User: The target is a Pseudomonas pyridoxamine 5'-phosphate oxidase family protein.

Target sequence: MIEITADMEVIIKQAILSSVVTFNENGTPNVSLKASLTVVSGGLYFIDIASPQTILNLRLNPAVEINVIDITQRRGYRFKGRALILLSNEDEFLVIANWVRAANGPEHPVHHVIKIEATSITPLLSPARVYGQSSSKSK

Starting minibinder: SEFFSDEEIRKALENAIKEEIEFIKELLENGMKEEAKALLSALAAFVYGLFDVENFKKMLKEKGIDFDDLN

The two are predicted to dock like this:
């Protein structure tokens, strides 16, 4: 298991948004933007409220890529691994749901809790280098 | 190891950004201006990290949002 370091936690907090990349059935990528990526007791999670394509994709293929960038520091991390959709009756689901509600309010919806088992973590440098530059460069 | 090419990810990311912009538009239509501004600022920071700012401004204009008016 790859360790989530304190620096990664800081970057995740500072980034606010993350990209969650999953496999569509036809092999193309689906991306959703999440503000809920968080680290709890060394585990990496996000919650889902309204991204049905992400959830459908993960049920068929648990492979996931997550990118976070702190623009202020001009660096971030790419997490690659497998997603586990926690069942709502699991203790781990309840712990994460309670943590989310403590941070966001007792009525904050928690439809799915997704745990990320990272198999590769790559540091990301400079915002322009994550996915290369846009092919439609302005002139 | 890369799951996808940069171009595949960039196209999918453009779609995700457009979806987020649509949600910002919904916030504005519901009179939630401060929430919309906060989310747009976070989205702009995210885009600067991963993407071409001028392309982002074009996507906002397609949805009726002028990025420069919010600064």

Model: All structures and binding effects here are computed, so they are plausible estimates rather than measurements.

User: The first step makes E2S, A42M, G49A and L50N in a binder with no reliable pose, hence no assignable contacts. Would this variant bind better or worse?

Model: Better, by prediction, and it becomes the baseline. Binder Ser2 hydrogen-bonds to target Glu65, and Met42 rests on target Ile16 and Leu17. Ala49 meets target Ile69 and Ile71 and makes a backbone hydrogen bond with Ser126, while binder Asn50 only grazes the surface. Covering hydrophobic patches may help, but no single substitution can take the credit.

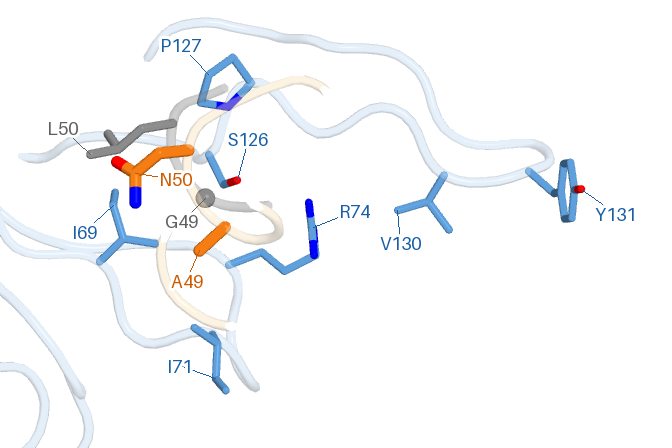
G49A and L50N, old side chains gray and new orange, with target residues including Ile69, Ile71 and Ser126 in blue. In every panel, a dashed line is a polar contact in that particular model; the discussion ignores those that don't recur across predictions.

User: Ser2 bonds to target Glu65, Asp6 has no stable partner, and Phe46 lies against target Leu17 and Leu33. How would binding shift with S2E, D6K and F46L?

Model: It would likely weaken sharply, with no dependable pose left. Glutamate may repel target Glu65, and leucine may underfill the ring's place.

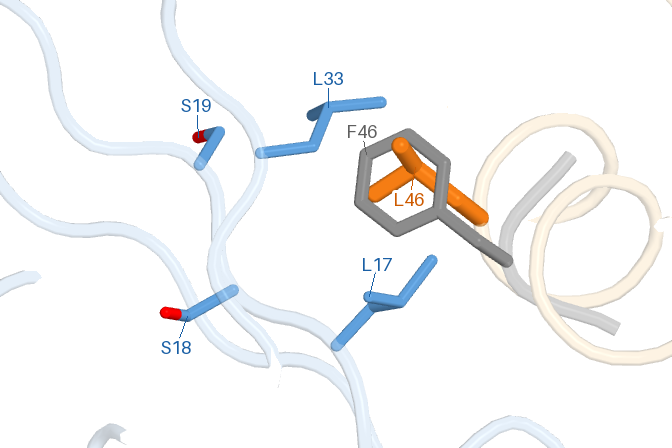
F46L beside target Leu17 and Leu33.

User: Ser2 and Phe3 bond to target Glu65, with Phe3 also against target Phe23; Glu20 meets target Leu33, and Ala49 target Ile69 and Ile71. Does combining S2W, F3Y, E20L and A49M improve or worsen binding?

Model: It worsens predicted binding greatly, and the binder cannot be placed reliably. Extra bulk at positions 2, 3 or 49 could crowd the interface.

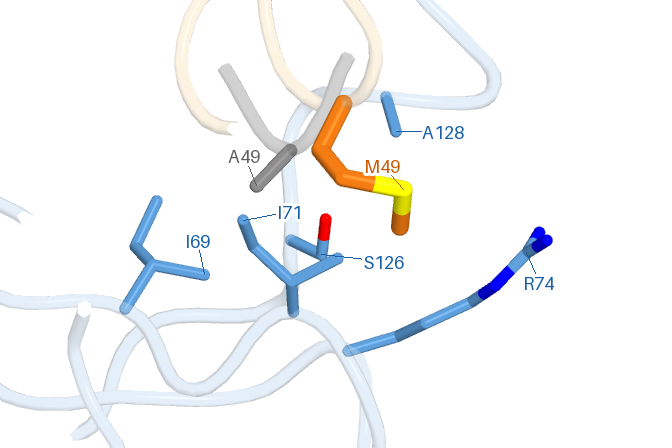
A49M near target Ile69, Ile71 and Ser126.

User: Ser2 holds target Glu65, Ala45 brushes target Ile16 and Ile71, and Asp52 has no lasting contact. In which direction do S2Q, A45E and D52E push binding?

Model: Downward, in the prediction. Gln2 merely skims target Lys80, and both hydrogen bonds to Glu65 disappear. Glu45 lies on target Ile16, Tyr48 gains target Ile71, and Glu52 stays free. The lost bonds, or a charge against hydrophobic surface, may be responsible.

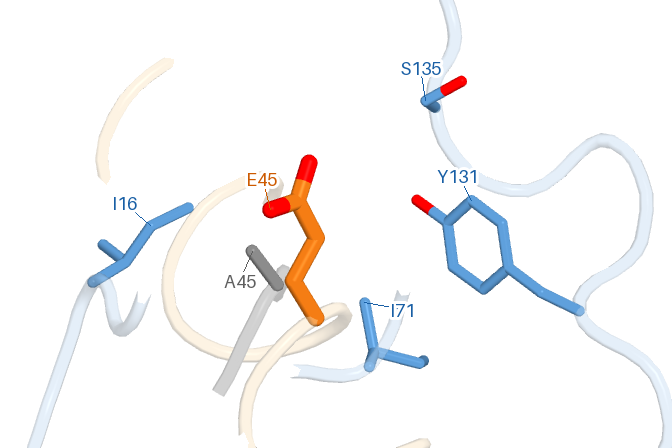
A45E near target Ile16 and Ile71.

User: Lys25, in the binder's first helix, makes no persistent target contact. Does K25A improve affinity?

Model: No, predicted affinity is about steady, so the baseline keeps lysine. Alanine makes no contact either, suggesting this position lies outside the interface.

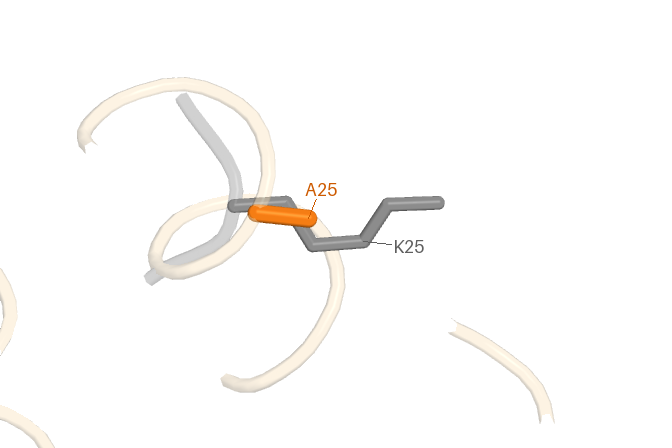
K25A, with no target residue near enough to draw.

User: Asp52 sits in a binder loop without a regular partner. Good or bad for binding: D52N?

Model: Neither, as modelled, and aspartate stays. Asparagine is equally unengaged, so the charge seems to matter little in this baseline.

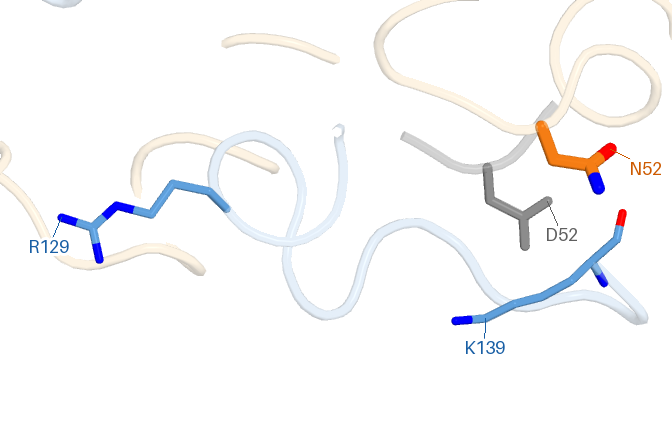
D52N with target Arg129 and Lys139.

User: Tyr48, in the binder's second helix, lightly touches target Arg74 and Val130. Would Y48E bind better or worse than the baseline?

Model: Far better, by prediction, and it is carried forward. Glu48 makes a backbone hydrogen bond with target Arg74, Asn50 settles onto target Ile69, and Asp52 onto target Tyr131. An acid plausibly suits the positive arginine and helps seat this stretch.

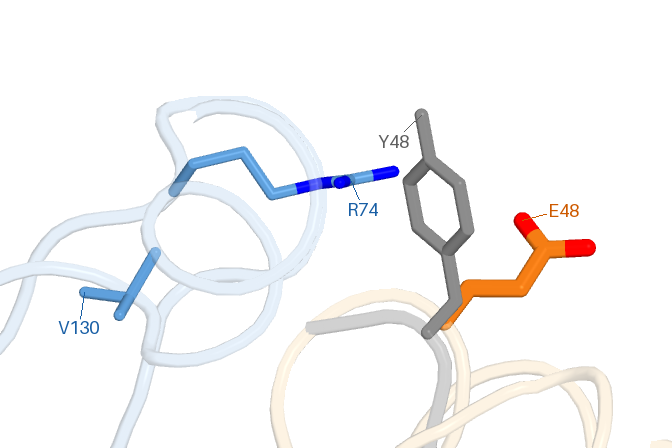
Y48E beside target Arg74 and Val130.

User: Binder Asn50 now rests on target Ile69. How would binding shift with N50R?

Model: It would likely weaken greatly. Arg50 keeps that contact, Leu13 gains target Val31 and Phe46 target Ser19, but Asp52 loses target Tyr131. A long, charged side chain may fit poorly here and displace the neighboring loop.

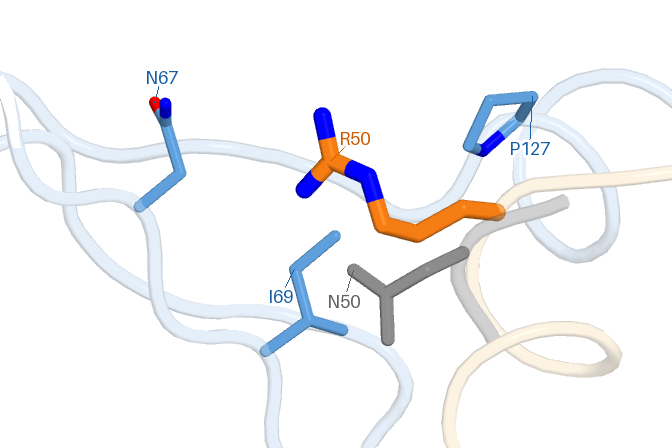
N50R among target Asn67, Ile69 and Pro127.

User: Phe3 nestles among target Phe23, Ala63, Val64, Glu65 and Lys80. Ile17 grazes target Leu33, and Leu43 target Leu17 and Leu33. Do F3Y, I17S and L43F improve or worsen binding?

Model: They worsen it severely in the prediction, leaving no trustworthy pose. The added hydroxyl may not fit at position 3, or the other substitutions may disturb the binder's own helix packing.

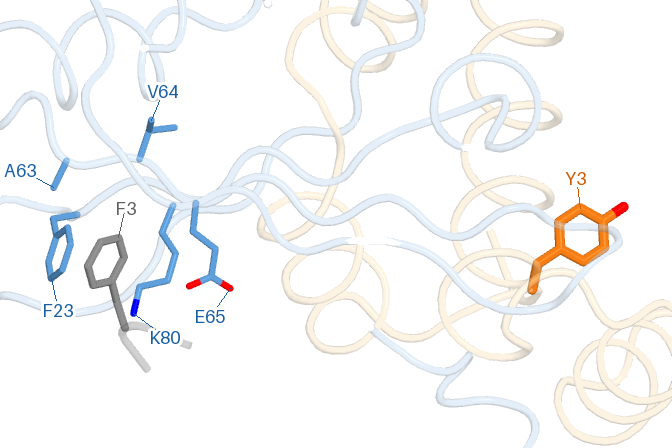
F3Y, overlaid on the earlier pose, near target Phe23, Glu65 and Lys80.

User: Ser2 bonds to target Glu65, Ala49 engages target Ile71 and Ser126, and Asn50 target Ile69. Which way do S2E, A49G and N50F push binding?

Model: Steeply downward, as computed. Glu2 forms a salt bridge with target Lys80 but sits near the like-charged Glu65. Phe50 spreads over target residues including Ile69 and Tyr131, while Gly49 keeps only glancing contacts. The backbone hydrogen bonds of binder positions 3, 48 and 49 vanish, which probably outweighs the added packing.

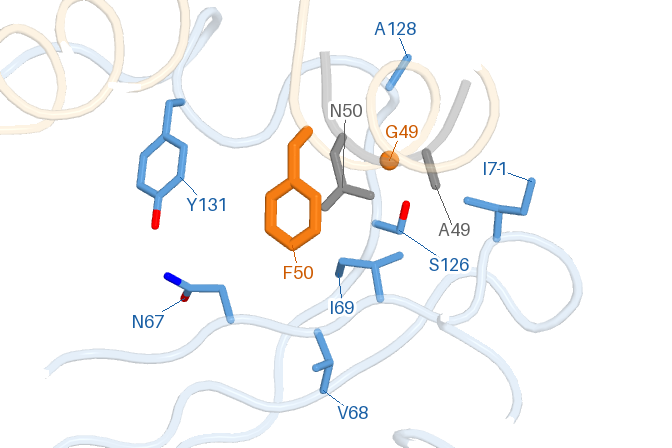
N50F and A49G near target Ile69, Ile71, Ser126 and Tyr131.

User: Phe4, in the binder's opening loop, contacts target Val21, Phe23, Thr28 and Pro29. Does F4M improve affinity?

Model: No, predicted affinity drops sharply and the pose becomes uncertain. Methionine is also hydrophobic, so this patch seems to need the ring's broad, rigid shape.

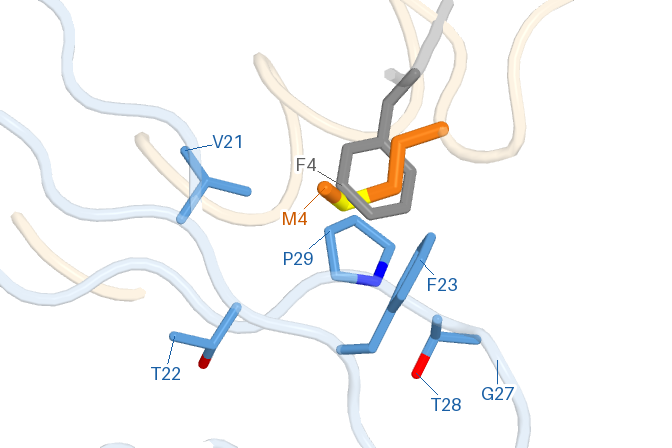
F4M among target Val21, Phe23, Thr28 and Pro29.

User: Ile17 and Glu20 skim target Leu33, and Met42 leans on target Ile16. Good or bad for binding: I17V, E20D and M42F?

Model: Very bad, by prediction, with no settled placement. A stiff ring may fail where methionine can flex, and valine and aspartate may weaken the first helix.

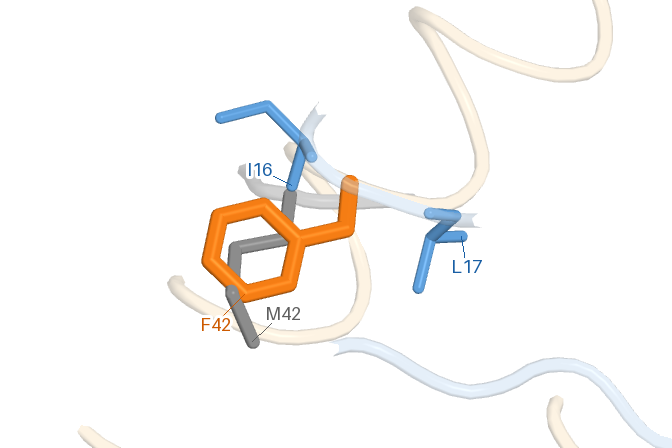
M42F beside target Ile16 and Leu17.

User: Binder Ala16 lies against target Val31. Would A16R bind better or worse?

Model: Far worse, as modelled, and no convincing pose remains. The first helix probably approaches the target too closely here to admit arginine.

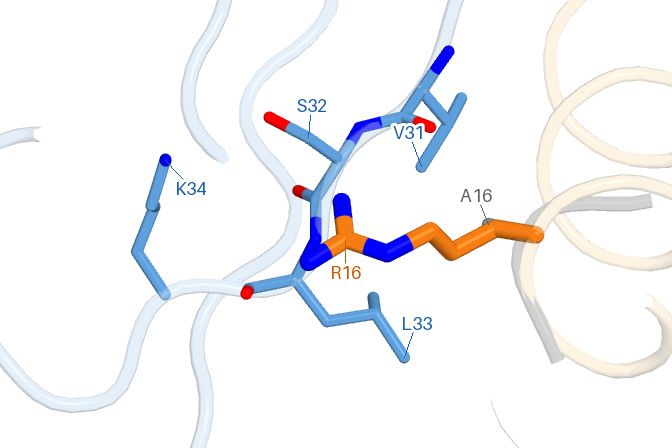
A16R, overlaid on the earlier pose, near target Val31, Leu33 and Lys34.

User: Binder Asp52 touches target Tyr131. How would binding shift with D52V?

Model: It would likely weaken greatly. Val52 loses that contact, and Glu48 trades its bond with target Arg74 for contact with Ile71. D52N is neutral before the tyrosine contact forms, so either the position matters more now or branched, nonpolar valine suits the loop poorly.

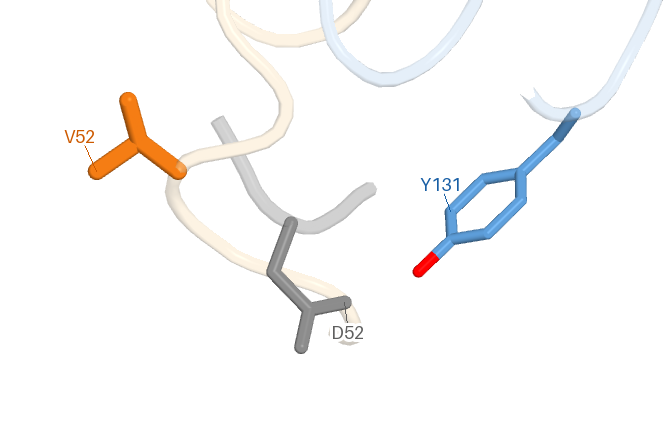
D52V beside target Tyr131.

User: Binder Ile9, Met42, Ala49 and Asp52 meet target Val21, Ile16, Ile71 and Tyr131, respectively. Do I9R, M42L, A49G and D52E improve or worsen binding?

Model: They are expected to worsen it drastically, and no clear pose emerges. Arginine against a hydrophobic patch and helix-loosening glycine are both suspects, but this step cannot separate the causes.

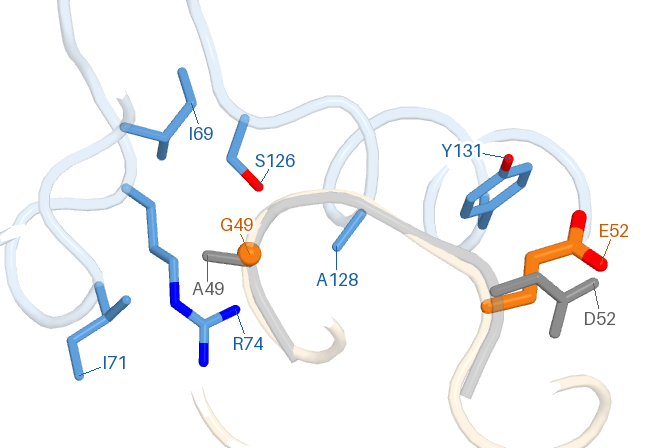
A49G and D52E, overlaid on the earlier pose, near target Ile71, Ser126 and Tyr131.

User: Arg10 just reaches target Tyr131, Ala45 brushes target Ile71, and Val53, in the binder's third helix, has no stable partner. In which direction do R10Y, A45P and V53M push binding?

Model: Upward, by prediction, and all three join the baseline. Tyr10 packs against target Tyr131 and Pro45 against target Ile71, while Met53 stays unengaged and Phe3 loses target Val64. The two new rings may supply useful nonpolar contact, though neither is tested alone.

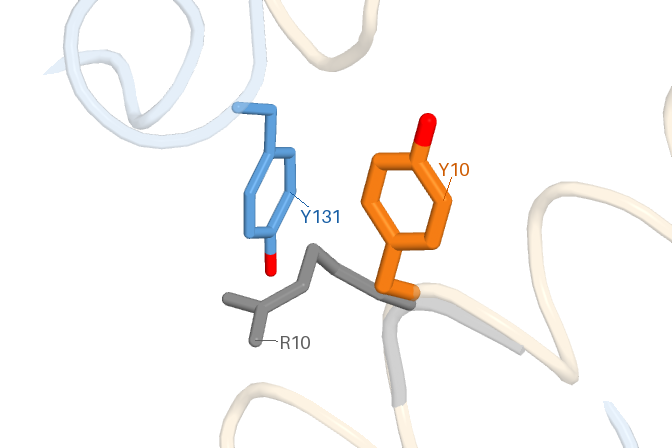
R10Y beside target Tyr131.

User: Binder Leu13 lightly contacts target Ser19, Val31 and Leu33. Does L13R improve affinity?

Model: No, computed affinity falls steeply, with no reliable pose. Arginine would probably bury a charge in a largely nonpolar space.

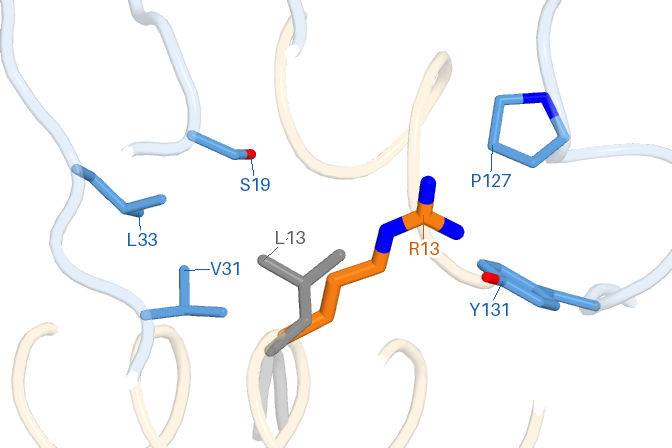
L13R, overlaid on the earlier pose, near target Ser19, Val31 and Leu33.

User: Ser2 bonds to target Glu65, Asp6 grazes target Tyr131, Glu48 now forms a salt bridge with target Arg74, and Ala49 engages target Ile71 and Ser126. Good or bad for binding: S2M, D6E, E48L and A49G?

Model: Very bad, as predicted, and the binder's placement is unresolved. Methionine and leucine cannot reproduce those polar interactions, and glycine removes a packing methyl group; any of these could contribute.

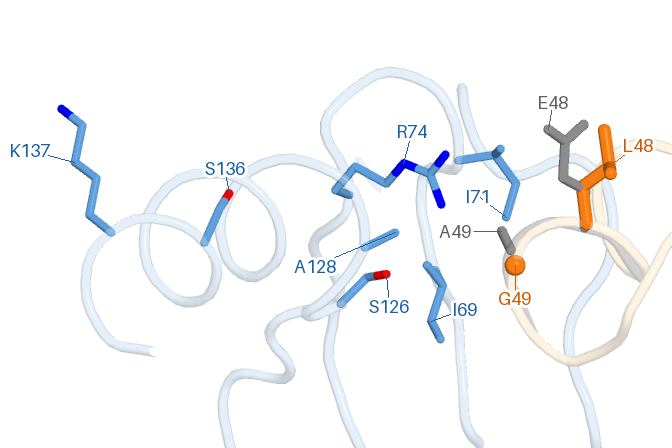
A49G and E48L near target Ile71, Arg74 and Ser126.

User: Which design is best overall?

Model: The one carrying E2S, R10Y, A42M, A45P, Y48E, G49A, L50N and V53M. It has a confidently modelled interface and is predicted to bind far better than the start.

Its sequence: SSFFSDEEIYKALENAIKEEIEFIKELLENGMKEEAKALLSMLAPFVEANFDMENFKKMLKEKGIDFDDLN

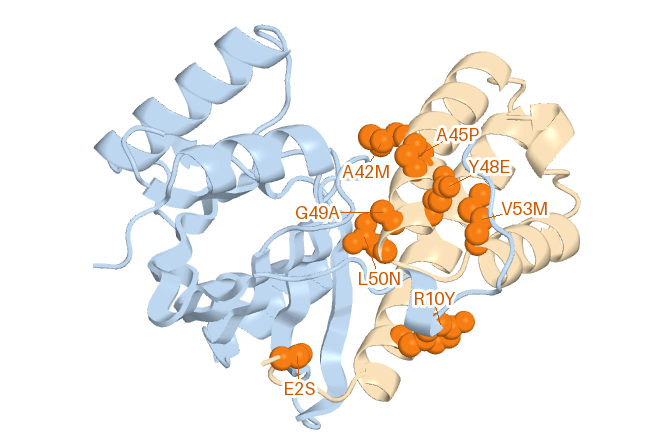
The whole complex, target pale blue and binder pale orange, with side chains that differ from the start as orange spheres.

User: What does this target want from a binder?

Model: The predictions favor an opening loop with small, polar Ser2 at target Glu65, and phenylalanines at 3 and 4 around target Phe23. In the first helix they favor nonpolar Ile9 and Leu13, small Ala12 and Ala16 against target Val31, and aromatic Tyr10 on target Tyr131.

In the second helix they favor Met42 and Phe46 over target Ile16, Leu17 and Leu33, compact Pro45 and Ala49 against target Ile71, and modestly sized Asn50 at target Ile69. Acidic Glu48 facing target Arg74 gives the clearest single gain, and loop residue Asp52 adds contact with target Tyr131.

They disfavor arginine at binder positions 13, 16 and 50, methionine at 4 and valine at 52. Larger residues at 2 and glycine at 49 also look unfavorable, though only ever changed alongside other positions.